Fitting a minibinder to a charged helical surface

A surface rich in charged and polar side chains is an awkward thing to bind. Water already suits those groups well, so a binder has to replace the hydrogen bonds it displaces while covering what little greasy surface there is. The site here poses that problem: it is helical, with acids, lysines, serines and asparagines surrounding a few nonpolar residues. It belongs to a polymerase beta nucleotidyltransferase domain-containing protein from a Candidatus Anoxychlamydiales bacterium.

Target sequence: MDKINIAKELILKEIPDVMAIYIFGSYASQTQGEKSDIDLAILHDKKISKEYLWNLSQKIATKVQLEIDLIDLLEASTVFAFQIINEGKLLYSSDEKNRAIYENSIDSMYLDLNEMRKDIIENIKKRKEVY

Starting binder, 94 residues: SLSPEEKESLRQRALDLADRFYASLLKVAPVDPEFSKYLPEMKRKYEELRDAIRRGDKEEVNRIAMEIIPVVPPEFKENFWRYVKRLRVLMAKQ

Backbone model:
């Protein structure tokens, strides 16, 4: 049985109303080795306690004999969430419309942050040129 | 007034923004059948938007954006207004 499928099924068992599950990191980029960690992220309509996710990740890790990183997308920074949804792969979705609304919100928030960063850098350059 | 390098930098930022705007429209189409009917037209308007940005045609850029927004489903509109507001700022600096 595929270790990724085992992890997905355990998440679905413990959080049956999860909206989406993403895989990211080496498994998403297909650079994984035999002992590579499995990096997973979940989308739910409410934040999930860090203790609960830690316990679930350890249960999965015991079953698949690999390290598991299990991320709550609602707890992730906008930059990290943007990377996961755009560079990772979707493993499961139960609500495609609300997932699309979520991804659109992250994309637009990332744009704002990125444009603000660019403006700050340009203002610093202009000040250095004067002085 | 802006140097040629500063104008080109702003133009590239506006083009990147237009590309992200279109990528976000593509995420709407699979989940809204009414919107998906407009996808060929949205691709054409996106190409025209890039062309107007390259020419520095601020009026045409705004006109095209104002043609796209009403077609966007209501639950997505605020996200797309963020793109339009930023695009207006970048064009105005040029």
């Amino acid at each position: 049985m595929d270790k990724i499928n085992i992890a997905k099924e355990l998440i679905l068992k413990e959080i049956p109303d999860v909206m989406a599950i993403y895989i990211f990191g080496s498994y998403a980029s297909q650079t994984q080795g035999e002992k590579s960690d499995i990096d997973l992220a979940i989308l739910h309509d409410k934040k999930i306690s860090k203790e609960y996710l830690w316990n679930l990740s350890q249960k999965i890790a015991t079953k698949v004999q690999l390290e598991i990183d299990l991320i709550d997308l609602l707890e992730a920074s906008t930059v990290f969430a943007f990377q996961i949804i755009n560079e990772g792969k979707l493993l499961y979705s139960s609500d495609e419309k609300n997932r699309a609304i979520y991804e659109n919100s992250i994309d637009s928030m990332y744009l704002d942050l990125n444009e603000m960063r660019k403006d700050i850098i340009e203002n610093i350059k202009k000040r250095k040129e004067v002085y | 007034s802006l140097s040629p390098e500063e104008k080109e930098s702003l133009r590239q930022r506006a083009l990147d923004l237009a590309d992200r705007f279109y990528a976000s429209l593509l995420k709407v189409a699979p989940v809204d059948p009414e919107f998906s009917k407009y996808l060929p037209e949205m691709k054409r308007k996106y190409e025209e938007l890039r062309d107007a940005i390259r020419r520095g045609d601020k009026e045409e850029v705004n006109r095209i954006a104002m043609e796209i927004i009403p077609v966007v489903p209501p639950e997505f509109k605020e996200n797309f207004w963020r793109y339009v507001k930023r695009l207006r700022v970048l064009m105005a600096k040029q």

Every structure and binding outcome here is computed, and none is measured.

The binder meets the target with its first and fourth helices. At one end, binder V31, E75 and F76 cover the patch around target K97, A100 and I101. In the middle, binder N79, R82 and Y83 face target S108. At the other end, binder R13, R86 and K93 pair with the target's acids. Each trial makes one edit to the template, the best design so far, and only an improvement is carried forward.

The first trial is Y83F, which is predicted to reduce binding. The binder's tyrosine, on helix 4, rests against target S108 and L111, whereas phenylalanine keeps no steady contact. Binder N79 picks up hydrogen bonds to target N104 and S105, apparently without making up the loss. Only a hydroxyl has gone, so that group may help seat the ring on this partly polar patch.

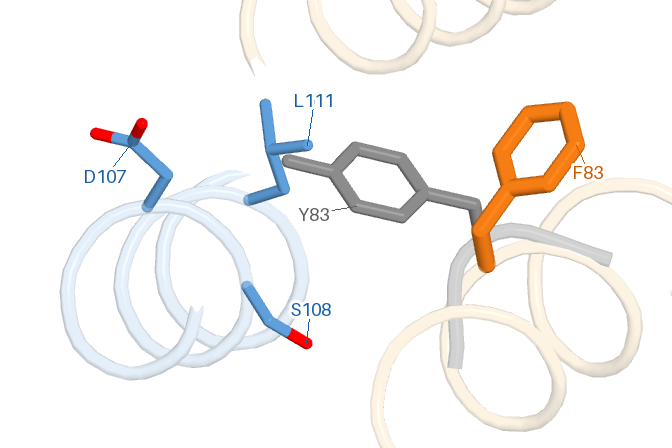
Y83F beside target D107, S108 and L111, with the old side chain in gray, the new one in orange and target residues in blue. Dashes in these pictures mark polar contacts in a single prediction; the text goes by what most predictions agree on, which may be fewer bonds.

Next door is R82L, whose modelled binding is on par with the template's. Arginine hydrogen-bonds to target S108 and forms a salt bridge with target D112. Leucine gives up both but still leans on S108, while binder R86 gains a hydrogen bond to the D112 backbone. The polar tip of residue 82 seems dispensable.

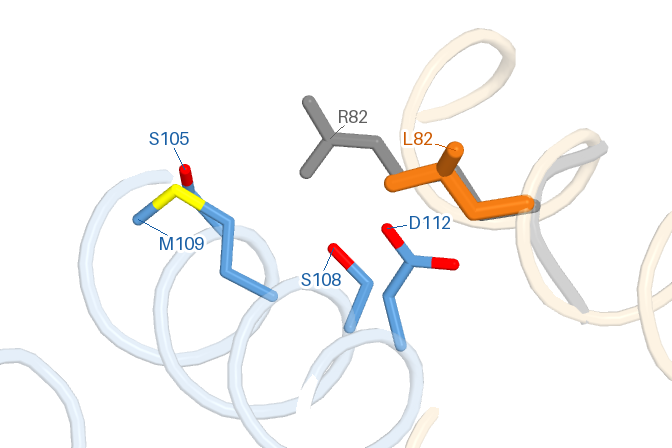
R82L with target S105, S108, M109 and D112.

On helix 1, the S24Y variant is predicted to bind far worse. The serine only grazes target N104 and D107, and with tyrosine the binder has no reliable placement on the target. There are no new contacts to interpret, but a plausible reading is that the gap is too narrow for a ring.

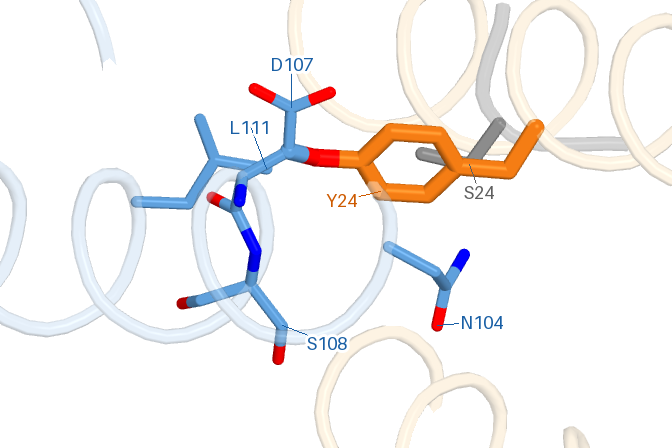
S24Y with target N104, D107, S108 and L111.

Relative to the template, Y83E makes a much poorer binder in the prediction. Glutamate hydrogen-bonds to target S108 and still touches L111, though binder R82 stops resting on S108. The edit removes a broad ring and puts a negative charge near target D107, and either could be costly. Together with Y83F, it suggests that this spot suits a ring and a neutral polar tip combined.

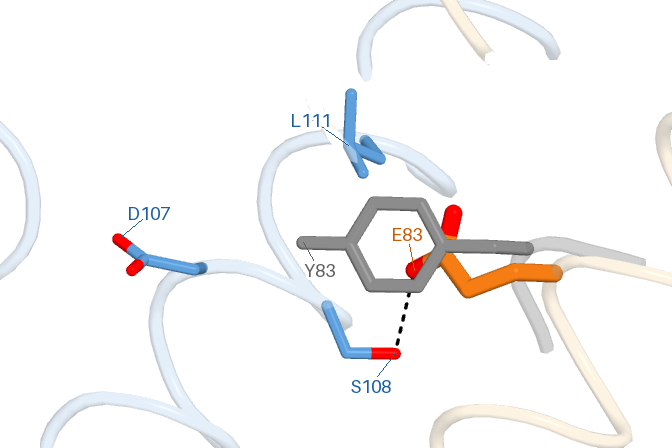
Y83E with target D107, S108 and L111.

Under L17A, the interface is expected to be neither stronger nor weaker. Alanine on helix 1 still touches target L111, as leucine does, and binder Y83 gains a hydrogen bond to the backbone of target S108. The extra length of leucine appears to add little, but with no gain, L17 stays.

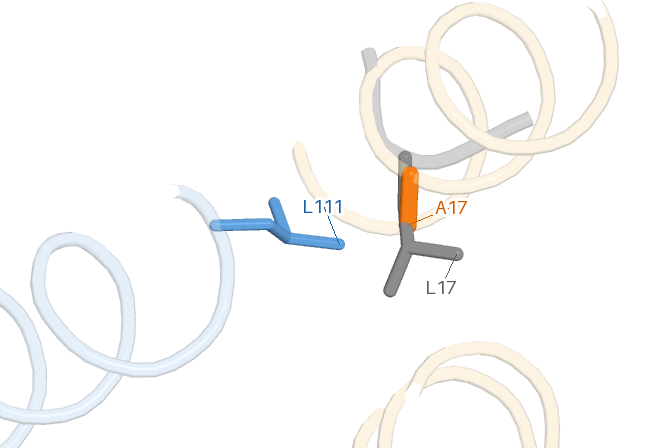
L17A with target L111.

Predicted binding deteriorates after R86K. This helix 4 arginine lies against target L111 and E115 and forms salt bridges with D112 and D119. Lysine touches L111 and D112, but loses the bridges and the contact with E115. Positive charge alone is evidently not enough, perhaps because a small amine cannot reproduce the flat, hydrogen-bonding end of arginine.

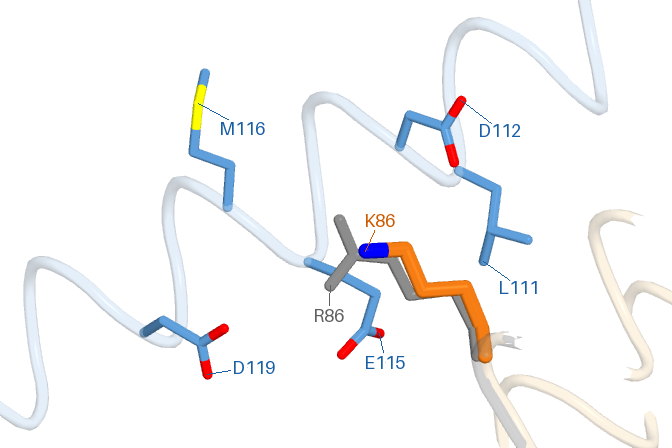
R86K with target L111, D112, E115, M116 and D119.

In this binder, N79S boosts predicted binding. Asparagine on helix 4 sits against target N104 and S105 and hydrogen-bonds to S108. Serine stays against N104 and bonds to the S105 backbone instead. Binder R20 now reaches target L111 and binder R82 reaches target M109, although R82 loses its bridge to target D112 and binder K27 its bond to target N86. A shorter side chain may let the helices settle together more comfortably. N79S joins the template.

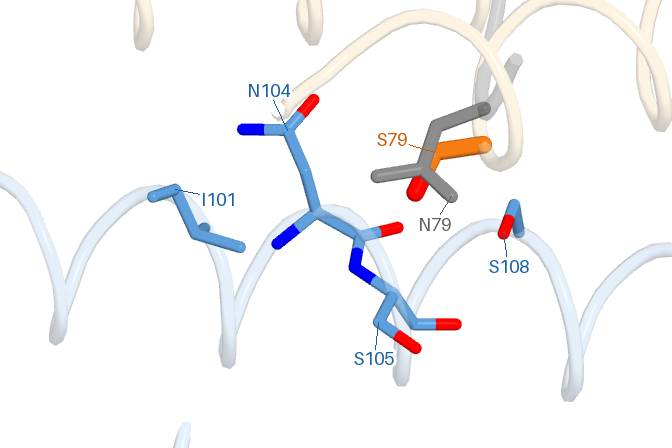
N79S with target I101, N104, S105 and S108.

With K93R, computed binding is level with that of the new template. Near the end of helix 4, lysine and arginine make the same salt bridge to target D119. Either positive group seems to serve at this edge of the interface.

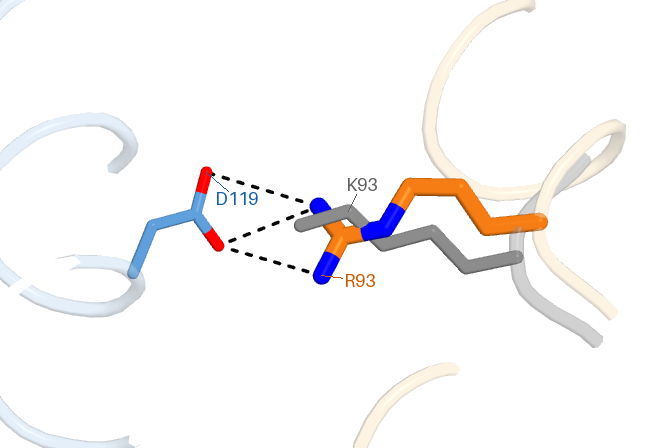
K93R with target D119.

R82L, now tried alongside S79, brings no predicted gain or loss. Arginine here lies against target S108 and M109 and hydrogen-bonds to S108. Leucine drops the bond and keeps the packing, which again suggests that the nonpolar stretch of the side chain is sufficient.

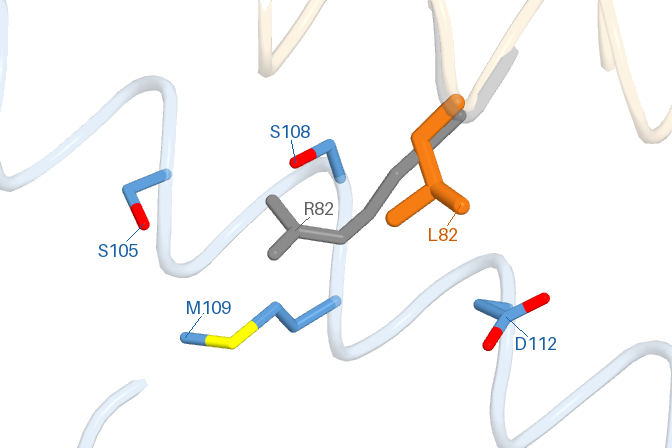
R82L on the S79 template, with target S105, S108, M109 and D112.

Relative to the template, R86H makes an equivalent binder in the model. Histidine keeps arginine's contacts with target L111 and E115, and replaces the salt bridges with a hydrogen bond to D112. Binder R82 also regains its bridge to target D112, which may compensate. Arginine and histidine both touch E115 and make a polar link to D112, while lysine does neither, so those features may matter more than charge.

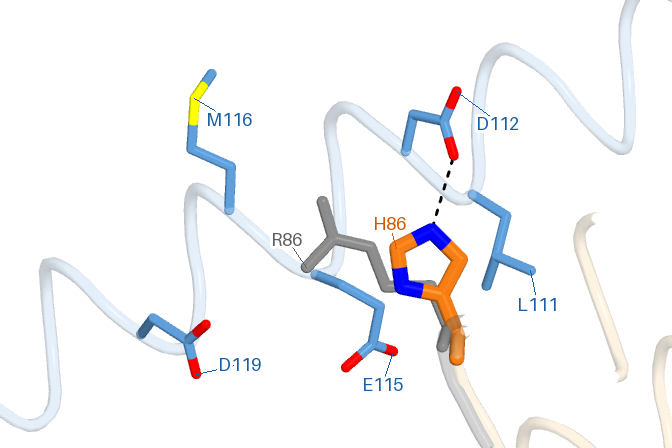
R86H with target L111, D112, E115, M116 and D119.

Under R13F, the predicted interface becomes weaker. The helix 1 arginine bridges to target E115 and D119, despite lying close to the like charge of K118. Phenylalanine instead settles on target M116, R117 and I120, and the whole binder shifts. Its N-terminal end finds new contacts, but binder R86 loses its hold on target D112 and E115. The charge pairs of R13 probably help keep the binder in register.

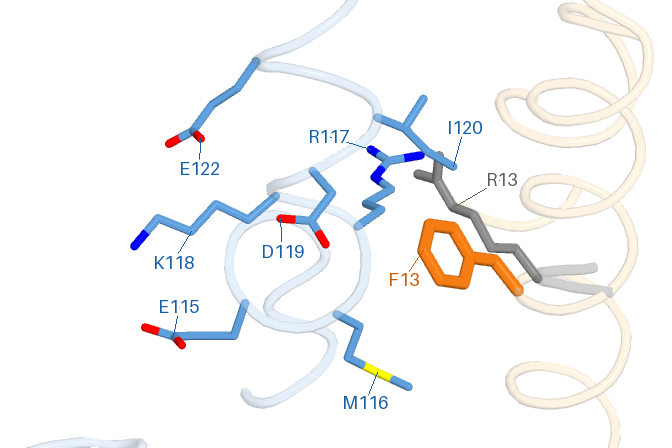
R13F with target E115, M116, R117, K118, D119, I120 and E122.

Modelled binding declines after D32N. This binder loop residue only brushes target K97, whether it is aspartate or asparagine, so the contacts do not explain the result. A lost longer-range attraction to the lysine is one possibility.

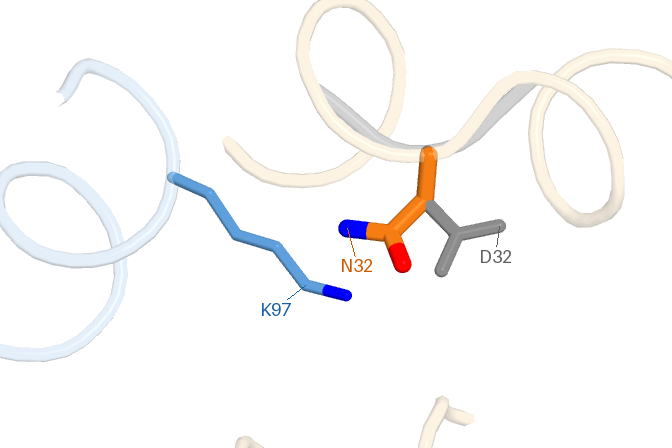
D32N with target K97.

The charge reversal E75R leaves predicted binding essentially unchanged. Glutamate on helix 4 touches target K97 and I101 and forms a salt bridge with K97. Arginine keeps the I101 contact and hydrogen-bonds to target N98 instead. A long side chain of either charge can apparently cover the isoleucine and find a polar partner.

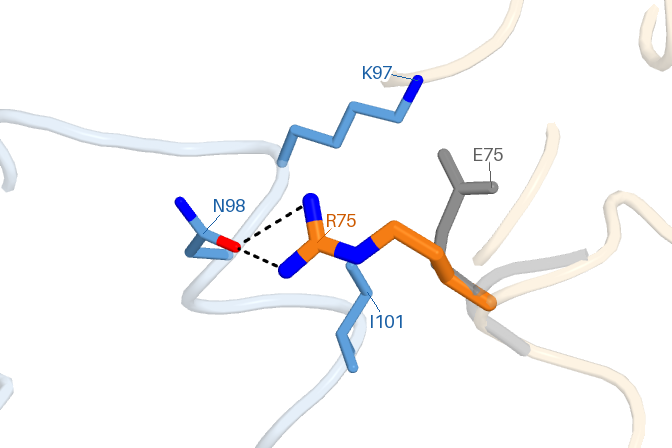
E75R with target K97, N98 and I101.

For V31Q, computed binding is much weaker than the template's. Valine on helix 1 nestles against target E96, K97 and A100. Glutamine touches the same residues and even adds a hydrogen bond to the K97 backbone, so the contacts alone do not account for the drop. A compact nonpolar group likely fits against the alanine better than a longer amide, which is costly to pull out of water.

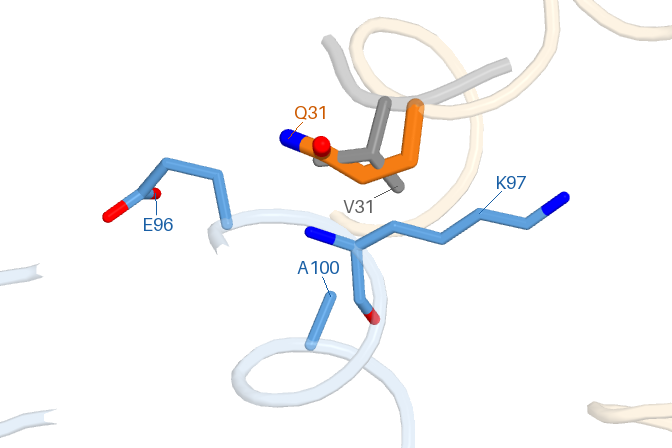
V31Q with target E96, K97 and A100.

The S79G variant is predicted to bind about as well as the template. Glycine loses serine's bond to the target S105 backbone and only skims N104 and S108, while binder K27 loses its bridge to target E103. That this costs so little suggests the benefit of N79S comes more from small size than from the hydroxyl. Serine stays.

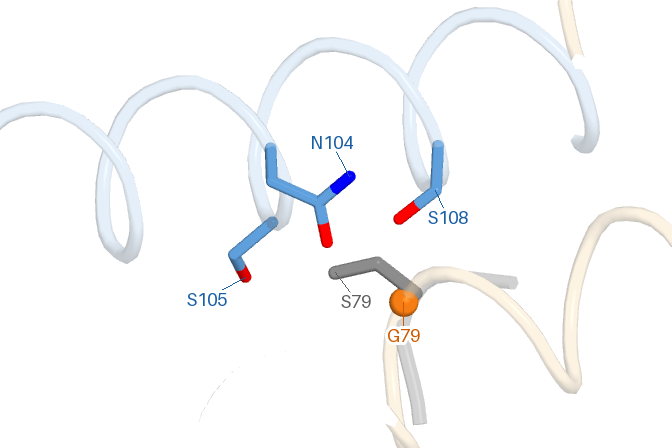
S79G with target N104, S105 and S108.

F80V yields a poorer binder by prediction. The helix 4 phenylalanine makes only glancing contact with target N104 in this template, and valine makes no lasting contact. Binder S79 also loses its bond to the target S105 backbone, although helix 1 gains hydrogen bonds to target N104 and E115. The ring may matter chiefly as support for the binder's own surface.

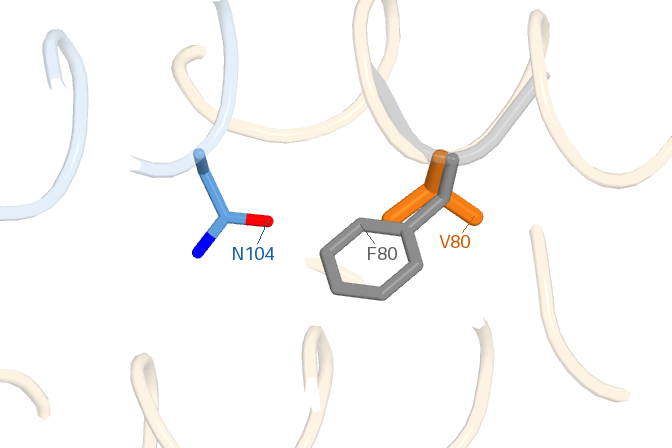
F80V with target N104.

Under S24G, the interface is predicted to become stronger. Serine scarcely reaches target N104, but with glycine the binder's backbone hydrogen-bonds to it. Binder F80 now rests on N104 too, binder R13 on target E115, and binder R82 on target D112. Removing the side chain seems to allow a closer approach, consistent with the large penalty for tyrosine here. S24G joins N79S in the template.

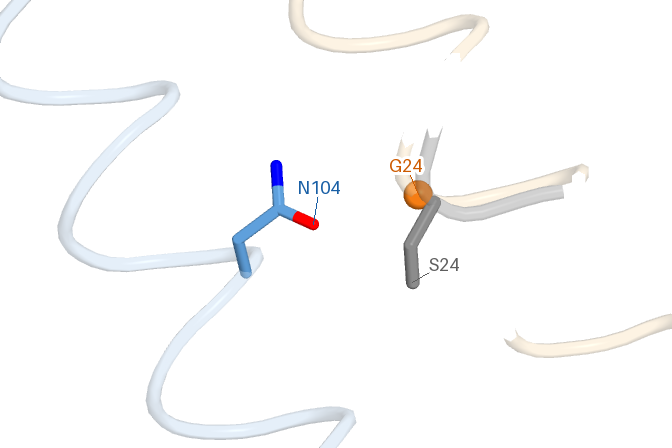
S24G with target N104.

Predicted binding falls sharply after V31W. Tryptophan touches target E96 and K97 but loses valine's contact with A100. Farther along, binder G24 and F80 both let go of target N104. The big ring probably props the surfaces apart, and together with V31Q it suggests that this position needs to stay compact.

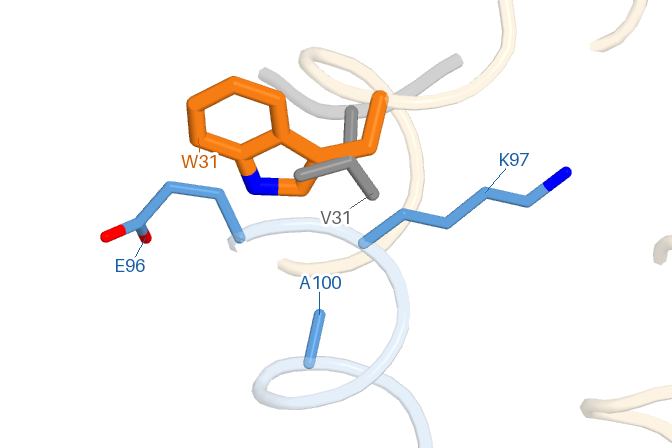
V31W with target E96, K97 and A100.

The best design overall carries N79S and S24G. It is predicted to bind far better than the starting binder, and its interface is modelled with confidence.

Final binder: SLSPEEKESLRQRALDLADRFYAGLLKVAPVDPEFSKYLPEMKRKYEELRDAIRRGDKEEVNRIAMEIIPVVPPEFKESFWRYVKRLRVLMAKQ

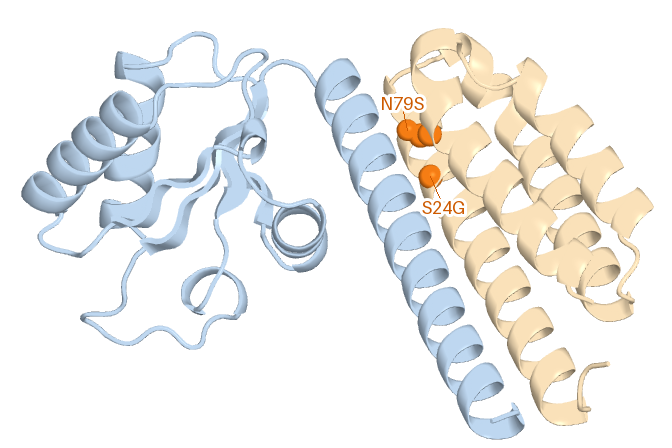
The whole final complex, with the target in pale blue, the binder in pale orange and the side chains that differ from the start as orange spheres.

What the predictions favor for this target is a close fit around its N104. Binder positions 24 and 79 do best when small: glycine at 24, and serine or glycine at 79. Beside them, phenylalanine is preferred to valine at 80. Position 31 wants a compact nonpolar side chain such as valine against target A100, and position 83 wants tyrosine over target S108 and L111. Binder F76 and K27 also contact the target, though neither is tested.

At the acidic end, the predictions favor arginine at binder position 13, facing target E115 and D119, and arginine or histidine at 86, linked to target D112. Aspartate is preferred to asparagine at 32, for unclear reasons. Binder positions 17, 75, 82 and 93 tolerate the substitutions tried. The things to avoid are bulk at 24 or 31, a long polar side chain at 31, an acid or a bare ring at 83, lysine at 86, and phenylalanine in place of the charge at 13.